Changing a helical minibinder against a STAS domain protein

The target is a STAS domain-containing protein from Oceanospirillales, possibly just one domain of it. All structures and outcomes here are computed, and none has been tested at the bench.

Target sequence: MNVSANPTETTATLVAINAQQARLSGRLDRLTGKALIQQGRSLIAKAGTQWQVDLADVSHSSSVGIALLVDWQRYSQNKNITLELLNVPSKMKDVIEFSGLTAFLKLN

Starting design: MEDDEEEELAELIRIIEESVIELFEKYIKSNGNGDNGISKEKIYKVIKKIVKDLREEAYEEMMEEED

Modelled complex:
């Protein structure tokens, strides 16, 4: 029986709201991270001068989230595009601070 | 089975390592700081912390899948 103890069927998705904004929603895990990294890079490349990602509806793995954010920050910086983080969940915010990443990942 | 999942995790780890190193190196160059700023030891500690947490979360995910 492979019925998950985790009730969610909401695999994480990254959905563009407009050319400068996207919302990341759902369950982040080790299996979804690579695709989301690539999707974010594609959106960042089209954003012009800044790109915002809304994290309010993200659940589960903070470390996969961190992997996405450091990749997107690196990619954005190399293209001179400003990455902005909206509604960072408190657990993810804590991990960013304890890991020493606040120099690169601006929290609000 | 496990080969594909292990490769996905390993790729995430590599991305973390490469991105964190690059971000810190650019930060250090921009601030011109070698002695009182960010050291190589700090960079390695940051990477190790994130990778350790990622591996622990991956293990928890695998345990959830078995239940």
């Amino acid at each position: 029986m492979n019925v998950s103890a985790n009730p969610t069927e909401t695999t994480a998705t990254l959905v563009a709201i407009n050319a400068q904004q996207a919302r990341l929603s759902g369950r982040l895990d080790r299996l979804t991270g690579k695709a989301l990294i690539q999707q974010g890079r594609s959106l960042i490349a089209k954003a012009g001068t800044q790109w915002q990602v809304d994290l309010a509806d993200v659940s589960h793995s903070s470390s996969v989230g961190i992997a996405l954010l450091v990749d997107w920050q690196r990619y954005s910086q190399n293209k001179n595009i400003t990455l902005e983080l909206l509604n960072v969940p408190s657990k993810m915010k804590d991990v960013i601070e304890f890991s020493g990443l606040t120099a690169f990942l601006k929290l609000n | 089975m496990e080969d594909d999942e292990e490769e996905e995790l390993a790729e995430l780890i590599r991305i973390i390592e490469e991105s964190v190193i690059e971000l810190f190196e650019k930060y250090i160059k921009s601030n011109g700081n070698g002695d009182n700023g960010i050291s190589k030891e700090k960079i390695y500690k940051v990477i190790k912390k994130i990778v350790k947490d990622l591996r622990e979360e991956a293990y928890e995910e695998m345990m959830e899948e078995e239940d």

The 67-residue binder lays two helices against the target. Along helix 1, L12, I15, I16, L23 and Y27 follow a surface running from the target's R30 past I37, A67 and V70 to F104. On helix 2, V46 and I50 meet the target's S99 and L101, E57 hydrogen bonds to S61 and S63, and E61, E64 and E65 face R27 and R30. The starting design is the current lead until something outperforms it.

1. With L12F, E22W and F24V, the design is expected to be a much weaker binder. L12 sat against the target's R30 and G33, E22 hydrogen bonded to N78, and F24 touched F104. The variant cannot be placed reliably, so crowding by the new rings is only a guess.

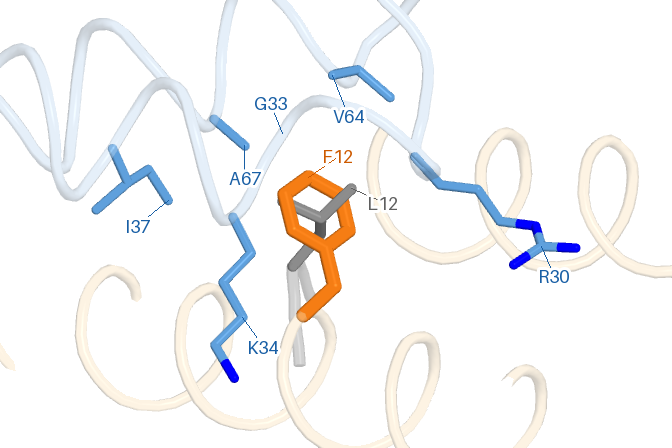
L12F near the target's R30, G33 and I37, with the old side chain gray, the new one orange and target residues blue. Only one of the repeated predictions is pictured each time, with dashes for its possible hydrogen bonds; the text follows the consensus of the predictions, so the two can differ.

2. L12E, Y27K and E65D also give a much weaker predicted binder. E12 keeps the target's R30 but leaves G33, K27 keeps F104 but leaves A103, and the shorter D65 loses the R30 salt bridge. Putting charges on hydrophobic contacts plausibly contributes.

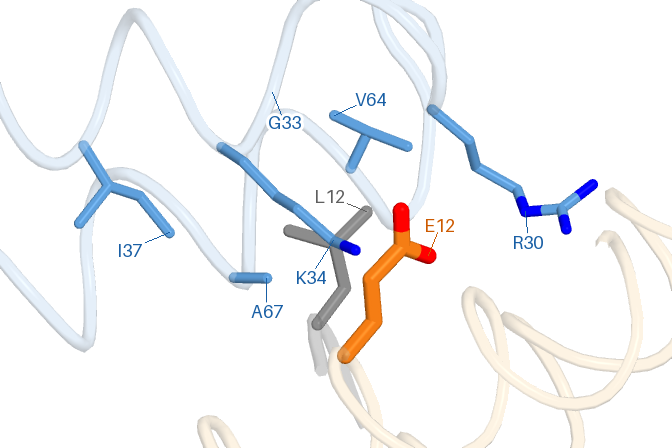
L12E beside the target's R30, G33 and K34.

3. The design with E11I, D53Q, E57F and E61F is expected to bind far more weakly, and has no dependable pose. E11 touched the target's K34 and D53 grazed S63. Phenylalanine side chains cannot replace the hydrogen bonds from E57 to S61 and S63, or E61's salt bridge with R30, which may explain the loss.

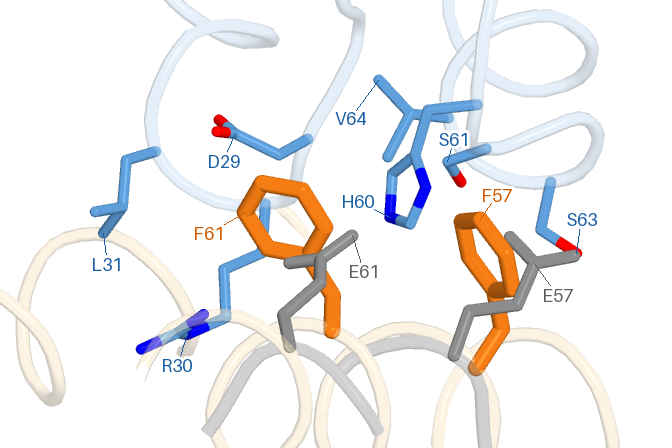
E61F and E57F laid onto the lead's pose, near the target's R30, H60, S61 and S63.

4. Combining I15W, K26A and I50V is expected to make a much weaker binder. I15 lay against the target's I37 and D71, K26 hydrogen bonded to N78, and I50 met I66, S99 and L101. Tryptophan may be too large at 15, but no trustworthy pose emerges to check.

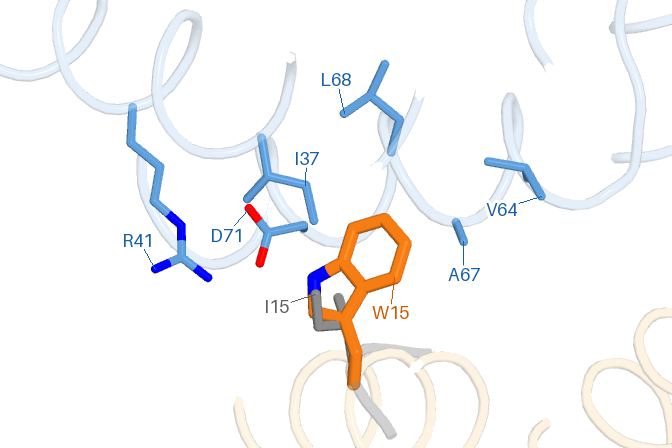
I15W among the target's I37, R41, A67 and D71.

5. E11A, V46H and A58Q yield a weaker predicted binder. A11 hardly reaches the target's K34, and H46 keeps S99 but loses L101, suggesting that a polar ring suits this spot poorly. Q58 gains a hydrogen bond to R30, while the binder's E61 switches its salt bridge from R30 to R27.

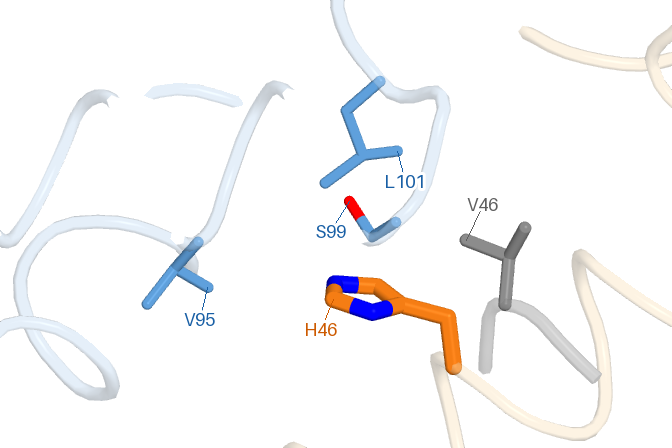
V46H near the target's V95, S99 and L101.

6. After E8S, K26R and A58G, the design is expected to be a weaker binder. S8 shifts from the target's K34 to R30 and L31, and R26 adds a hydrogen bond to Q77's backbone. G58 largely gives up R30, however, and glycine may also destabilize helix 2.

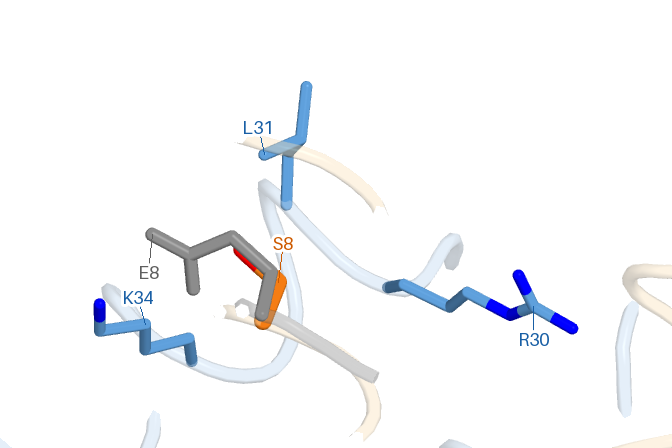
E8S near the target's R30, L31 and K34.

7. L23N, K42D and D53N are expected to weaken binding greatly, and the binder's placement becomes uncertain. K42 and D53 made little or no contact, whereas L23 nestled among the target's V70, Q73, R74 and F104. A polar amide in that largely nonpolar setting is the likeliest culprit.

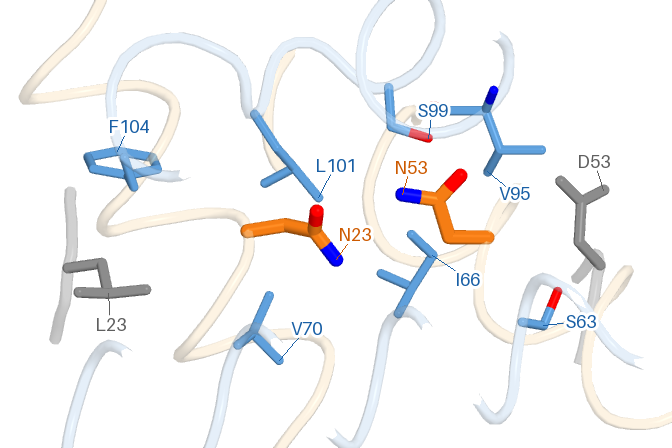
L23N and D53N laid onto the lead's pose, with the target's S63, V70 and F104.

8. A much weaker binder is predicted for S19Y, E22A, E61S and E64I. These remove side chains that hydrogen bonded to the target's R74 and N78 and formed salt bridges with R30 and R27. With no reliable pose, the losses cannot be told apart.

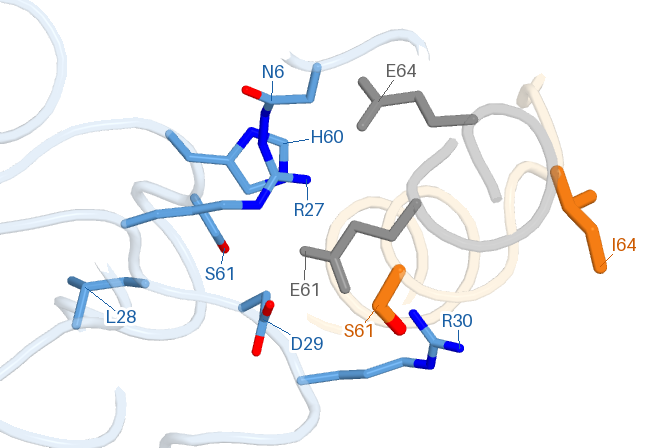
E61S and E64I laid onto the lead's pose, near the target's R27, D29 and R30.

9. With E8Q, L23M, K49H and E61K, the expected result is a far weaker binder. M23 keeps leucine's partners, H49 reaches the target's F98, and Q8 only skims K34. K61 loses the R30 salt bridge and brings positive charge toward that arginine, making it the main suspect.

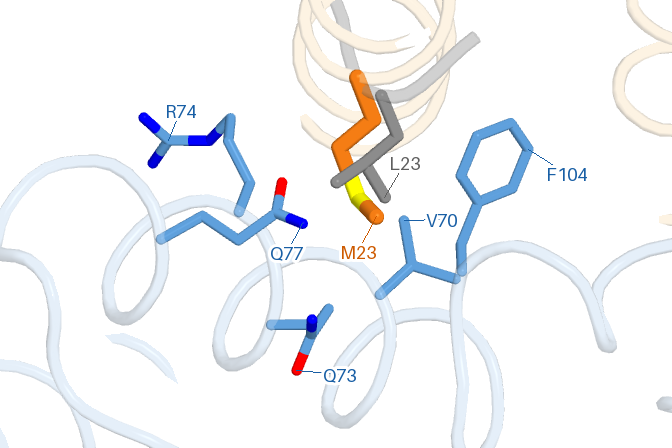
L23M among the target's V70, Q73, R74 and F104.

10. M1S, D53A, E57D and E64A leave predicted binding about the same, so they are not kept. Position 1 stays off the interface. D57 loses the target's S61 but still hydrogen bonds to S63, as A53's backbone now does. A64 gives up the R27 salt bridge, which therefore looks dispensable in this combination.

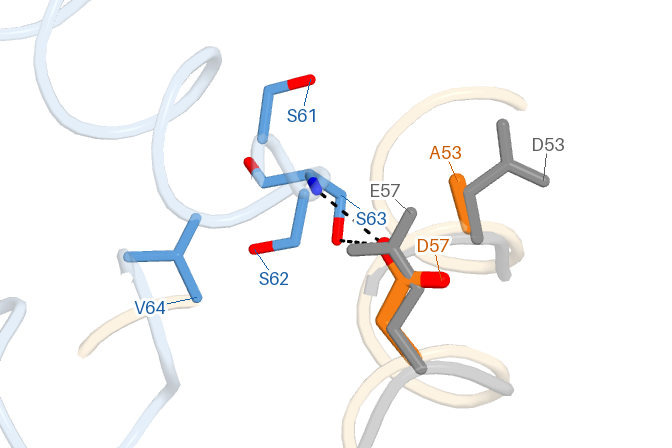
E57D and D53A beside the target's S61, S63 and V64.

11. The design carrying I15Y, D53Q, E61G and E65F is expected to be a much weaker binder. Y15 keeps the target's I37 but loses D71, and Q53 settles against S63. Both G61 and F65 abandon salt bridges with R30, probably a greater cost than the new contact repays.

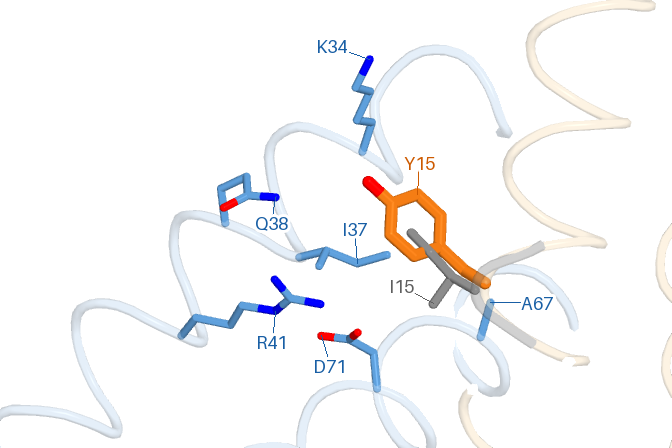
I15Y near the target's I37, R41 and D71.

12. E5A, K26F, K42M and M62F lower predicted binding sharply. A5 loses its salt bridge with the target's R30, as does the unchanged E65. F26 trades the N78 hydrogen bond for contact with Q77. M42 and F62 add no lasting contact to offset these polar losses.

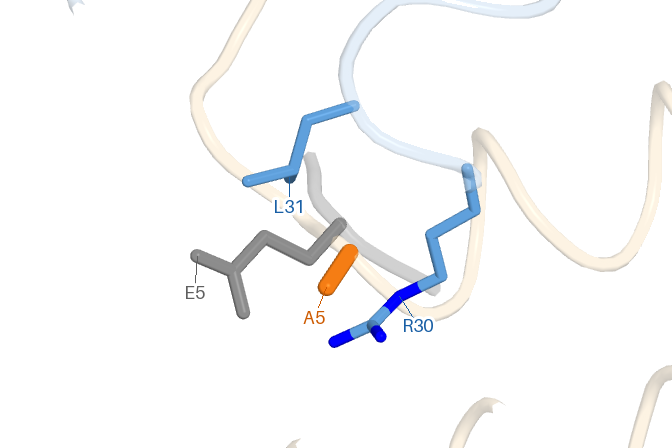
E5A near the target's R30 and L31.

13. With V46I, K49R and I50V, the design is expected to be a stronger binder and becomes the current lead. I46 lies against the target's G100 and L101, R49 reaches F98 and S99, and V50 retains only I66. The binder's I43 also meets F104. Enlarging 46 while trimming 50 may seat helix 2 better. I50V was also in design 4, so its value cannot be judged from either group.

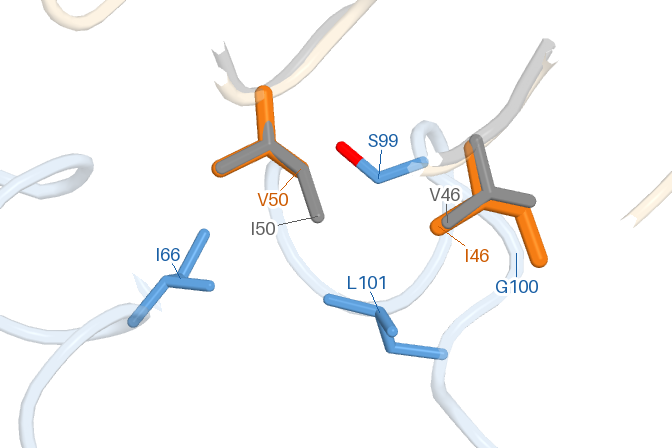
I50V and V46I against the target's I66, S99, G100 and L101.

14. Adding E5R, I16V, V20L and E57D gives a stronger predicted binder, and all four carry forward in the current lead. V16 touches the target's V70 as well as A67, and L20 extends from V70 to F104, plausibly improving the hydrophobic fit. D57 keeps a hydrogen bond to S63. R5 touches L31 but replaces a salt bridge with like charge near R30, so it may merely be tolerated.

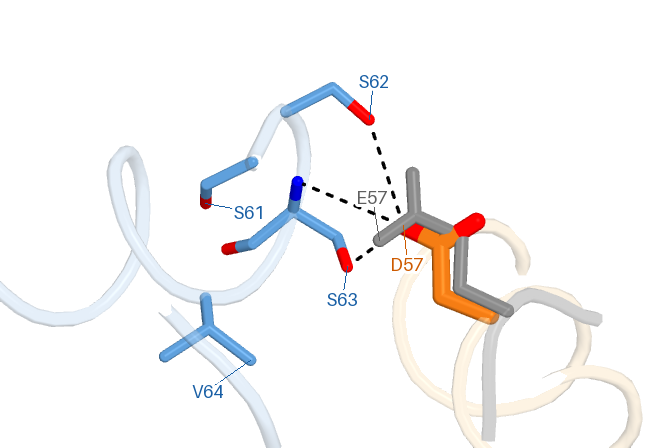
E57D beside the target's S61, S62 and S63.

15. E8I, E61D and E64D are expected to make a weaker binder than the current lead. I8 gains contact with the target's R30. D61 keeps its salt bridge there but loses the hydrogen bond to R30's backbone, and D64 no longer reaches R27. Reach may matter as well as charge, especially at 61.

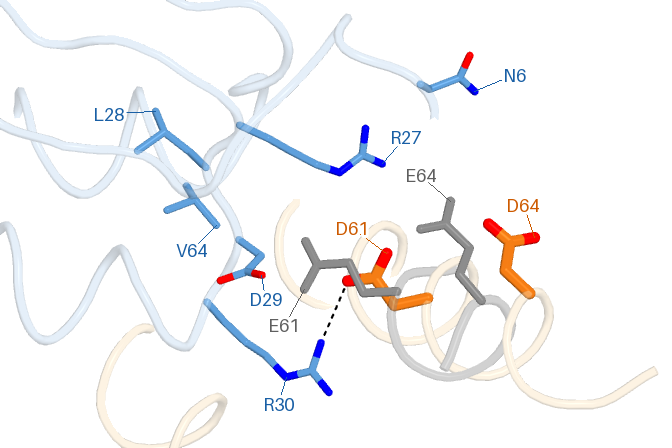
E61D and E64D near the target's R27, D29 and R30.

16. The design with I43R, R49N, V50I and E61A is expected to be a far weaker binder. R43 loses the target's F104, N49 loses F98, and A61 can form no salt bridge with R30. I50 gains L101, but the binder's L20 and I38 also leave F104, so both ends of the interface suffer.

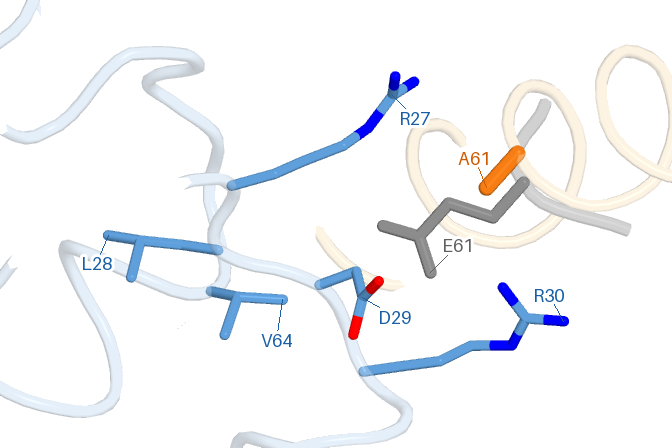
E61A near the target's R27, D29 and R30.

17. Predicted binding falls steeply with Y27W, L54M and A58T. W27 keeps the target's F104 but not A103, M54 loses V64 while gaining a backbone hydrogen bond to S63, and T58 leans on R30. E61's hydrogen bond to R30's backbone disappears. These modest shifts do not fully explain so large a drop.

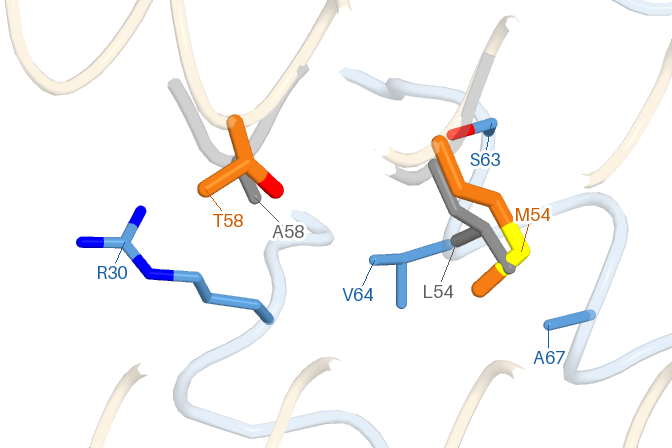
L54M and A58T near the target's R30, S63 and V64.

18. E22R, A58V and E61K produce what is expected to be a much weaker binder. R22 stays beside the target's R74 but loses the N78 hydrogen bond, and neither V58 nor K61 holds a contact. Both charge reversals occur next to target arginines, so repulsion is a reasonable inference.

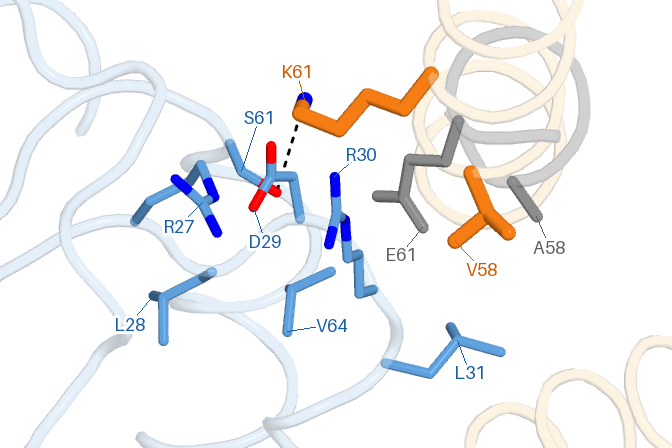
E61K and A58V near the target's R27, D29 and R30.

19. A far weaker binder is expected from E11D, S19T, L54M and E61R. D11 gains a salt bridge with the target's K34, but T19 loses the R74 hydrogen bond and M54 again leaves V64. R61 puts positive charge near R27 and R30, and the binder's E65 loses its R30 salt bridge, again suggesting a charge mismatch.

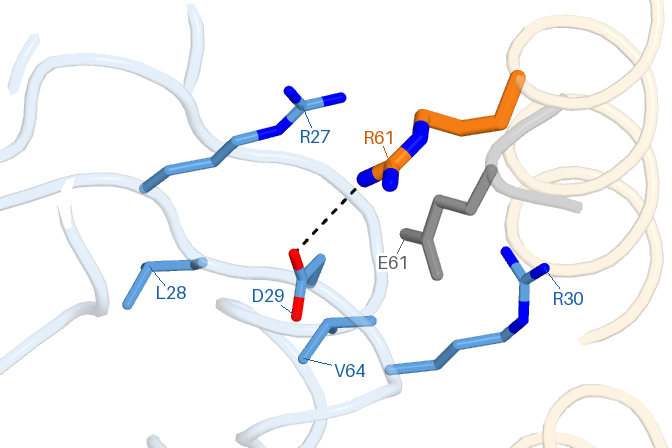
E61R near the target's R27, D29 and R30.

The best overall is design 14, which has a confidently modelled interface and is expected to be a stronger binder than the start. It carries E5R, I16V, V20L, V46I, K49R, I50V and E57D.

Final sequence: MEDDREEELAELIRIVEESLIELFEKYIKSNGNGDNGISKEKIYKIIKRVVKDLREDAYEEMMEEED

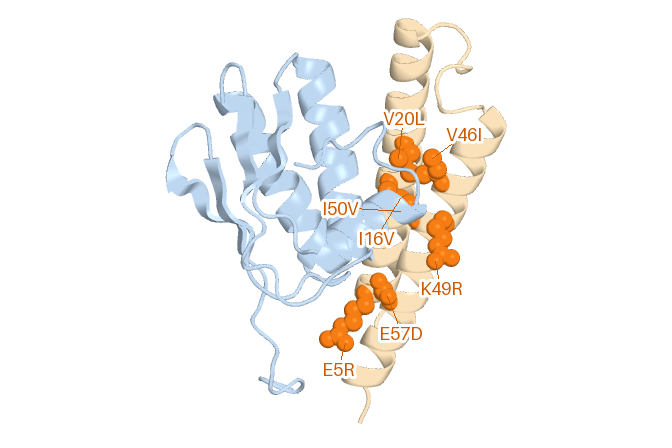
The final complex, with the target pale blue, the binder pale orange and side chains changed from the start as orange spheres.

Since every design bundled several changes, the lessons for single positions are inferences. The predictions favor aliphatic side chains along the target's hydrophobic surface: L12 by G33, I15 by I37, V16 and L20 over V70, L23 and I43 against F104, I46 by L101, and L54 by V64. Y27 covers A103 and F104, R49 reaches F98, and the smaller valine suffices at 50.

Around that surface, the predictions favor acids facing the target's R30, above all E61, supported by E65. Every design that replaced E61 is expected to bind more weakly, even with aspartate. They also favor an acid at 57 for the target's S63, S19 for R74, and E22 and K26 for N78.

The changes to avoid, on these predictions, are positive charge at 61 or 22, aromatic rings at 12 or 15, polar side chains at 12, 23, 43 or 46, and replacing the small helix-forming A58.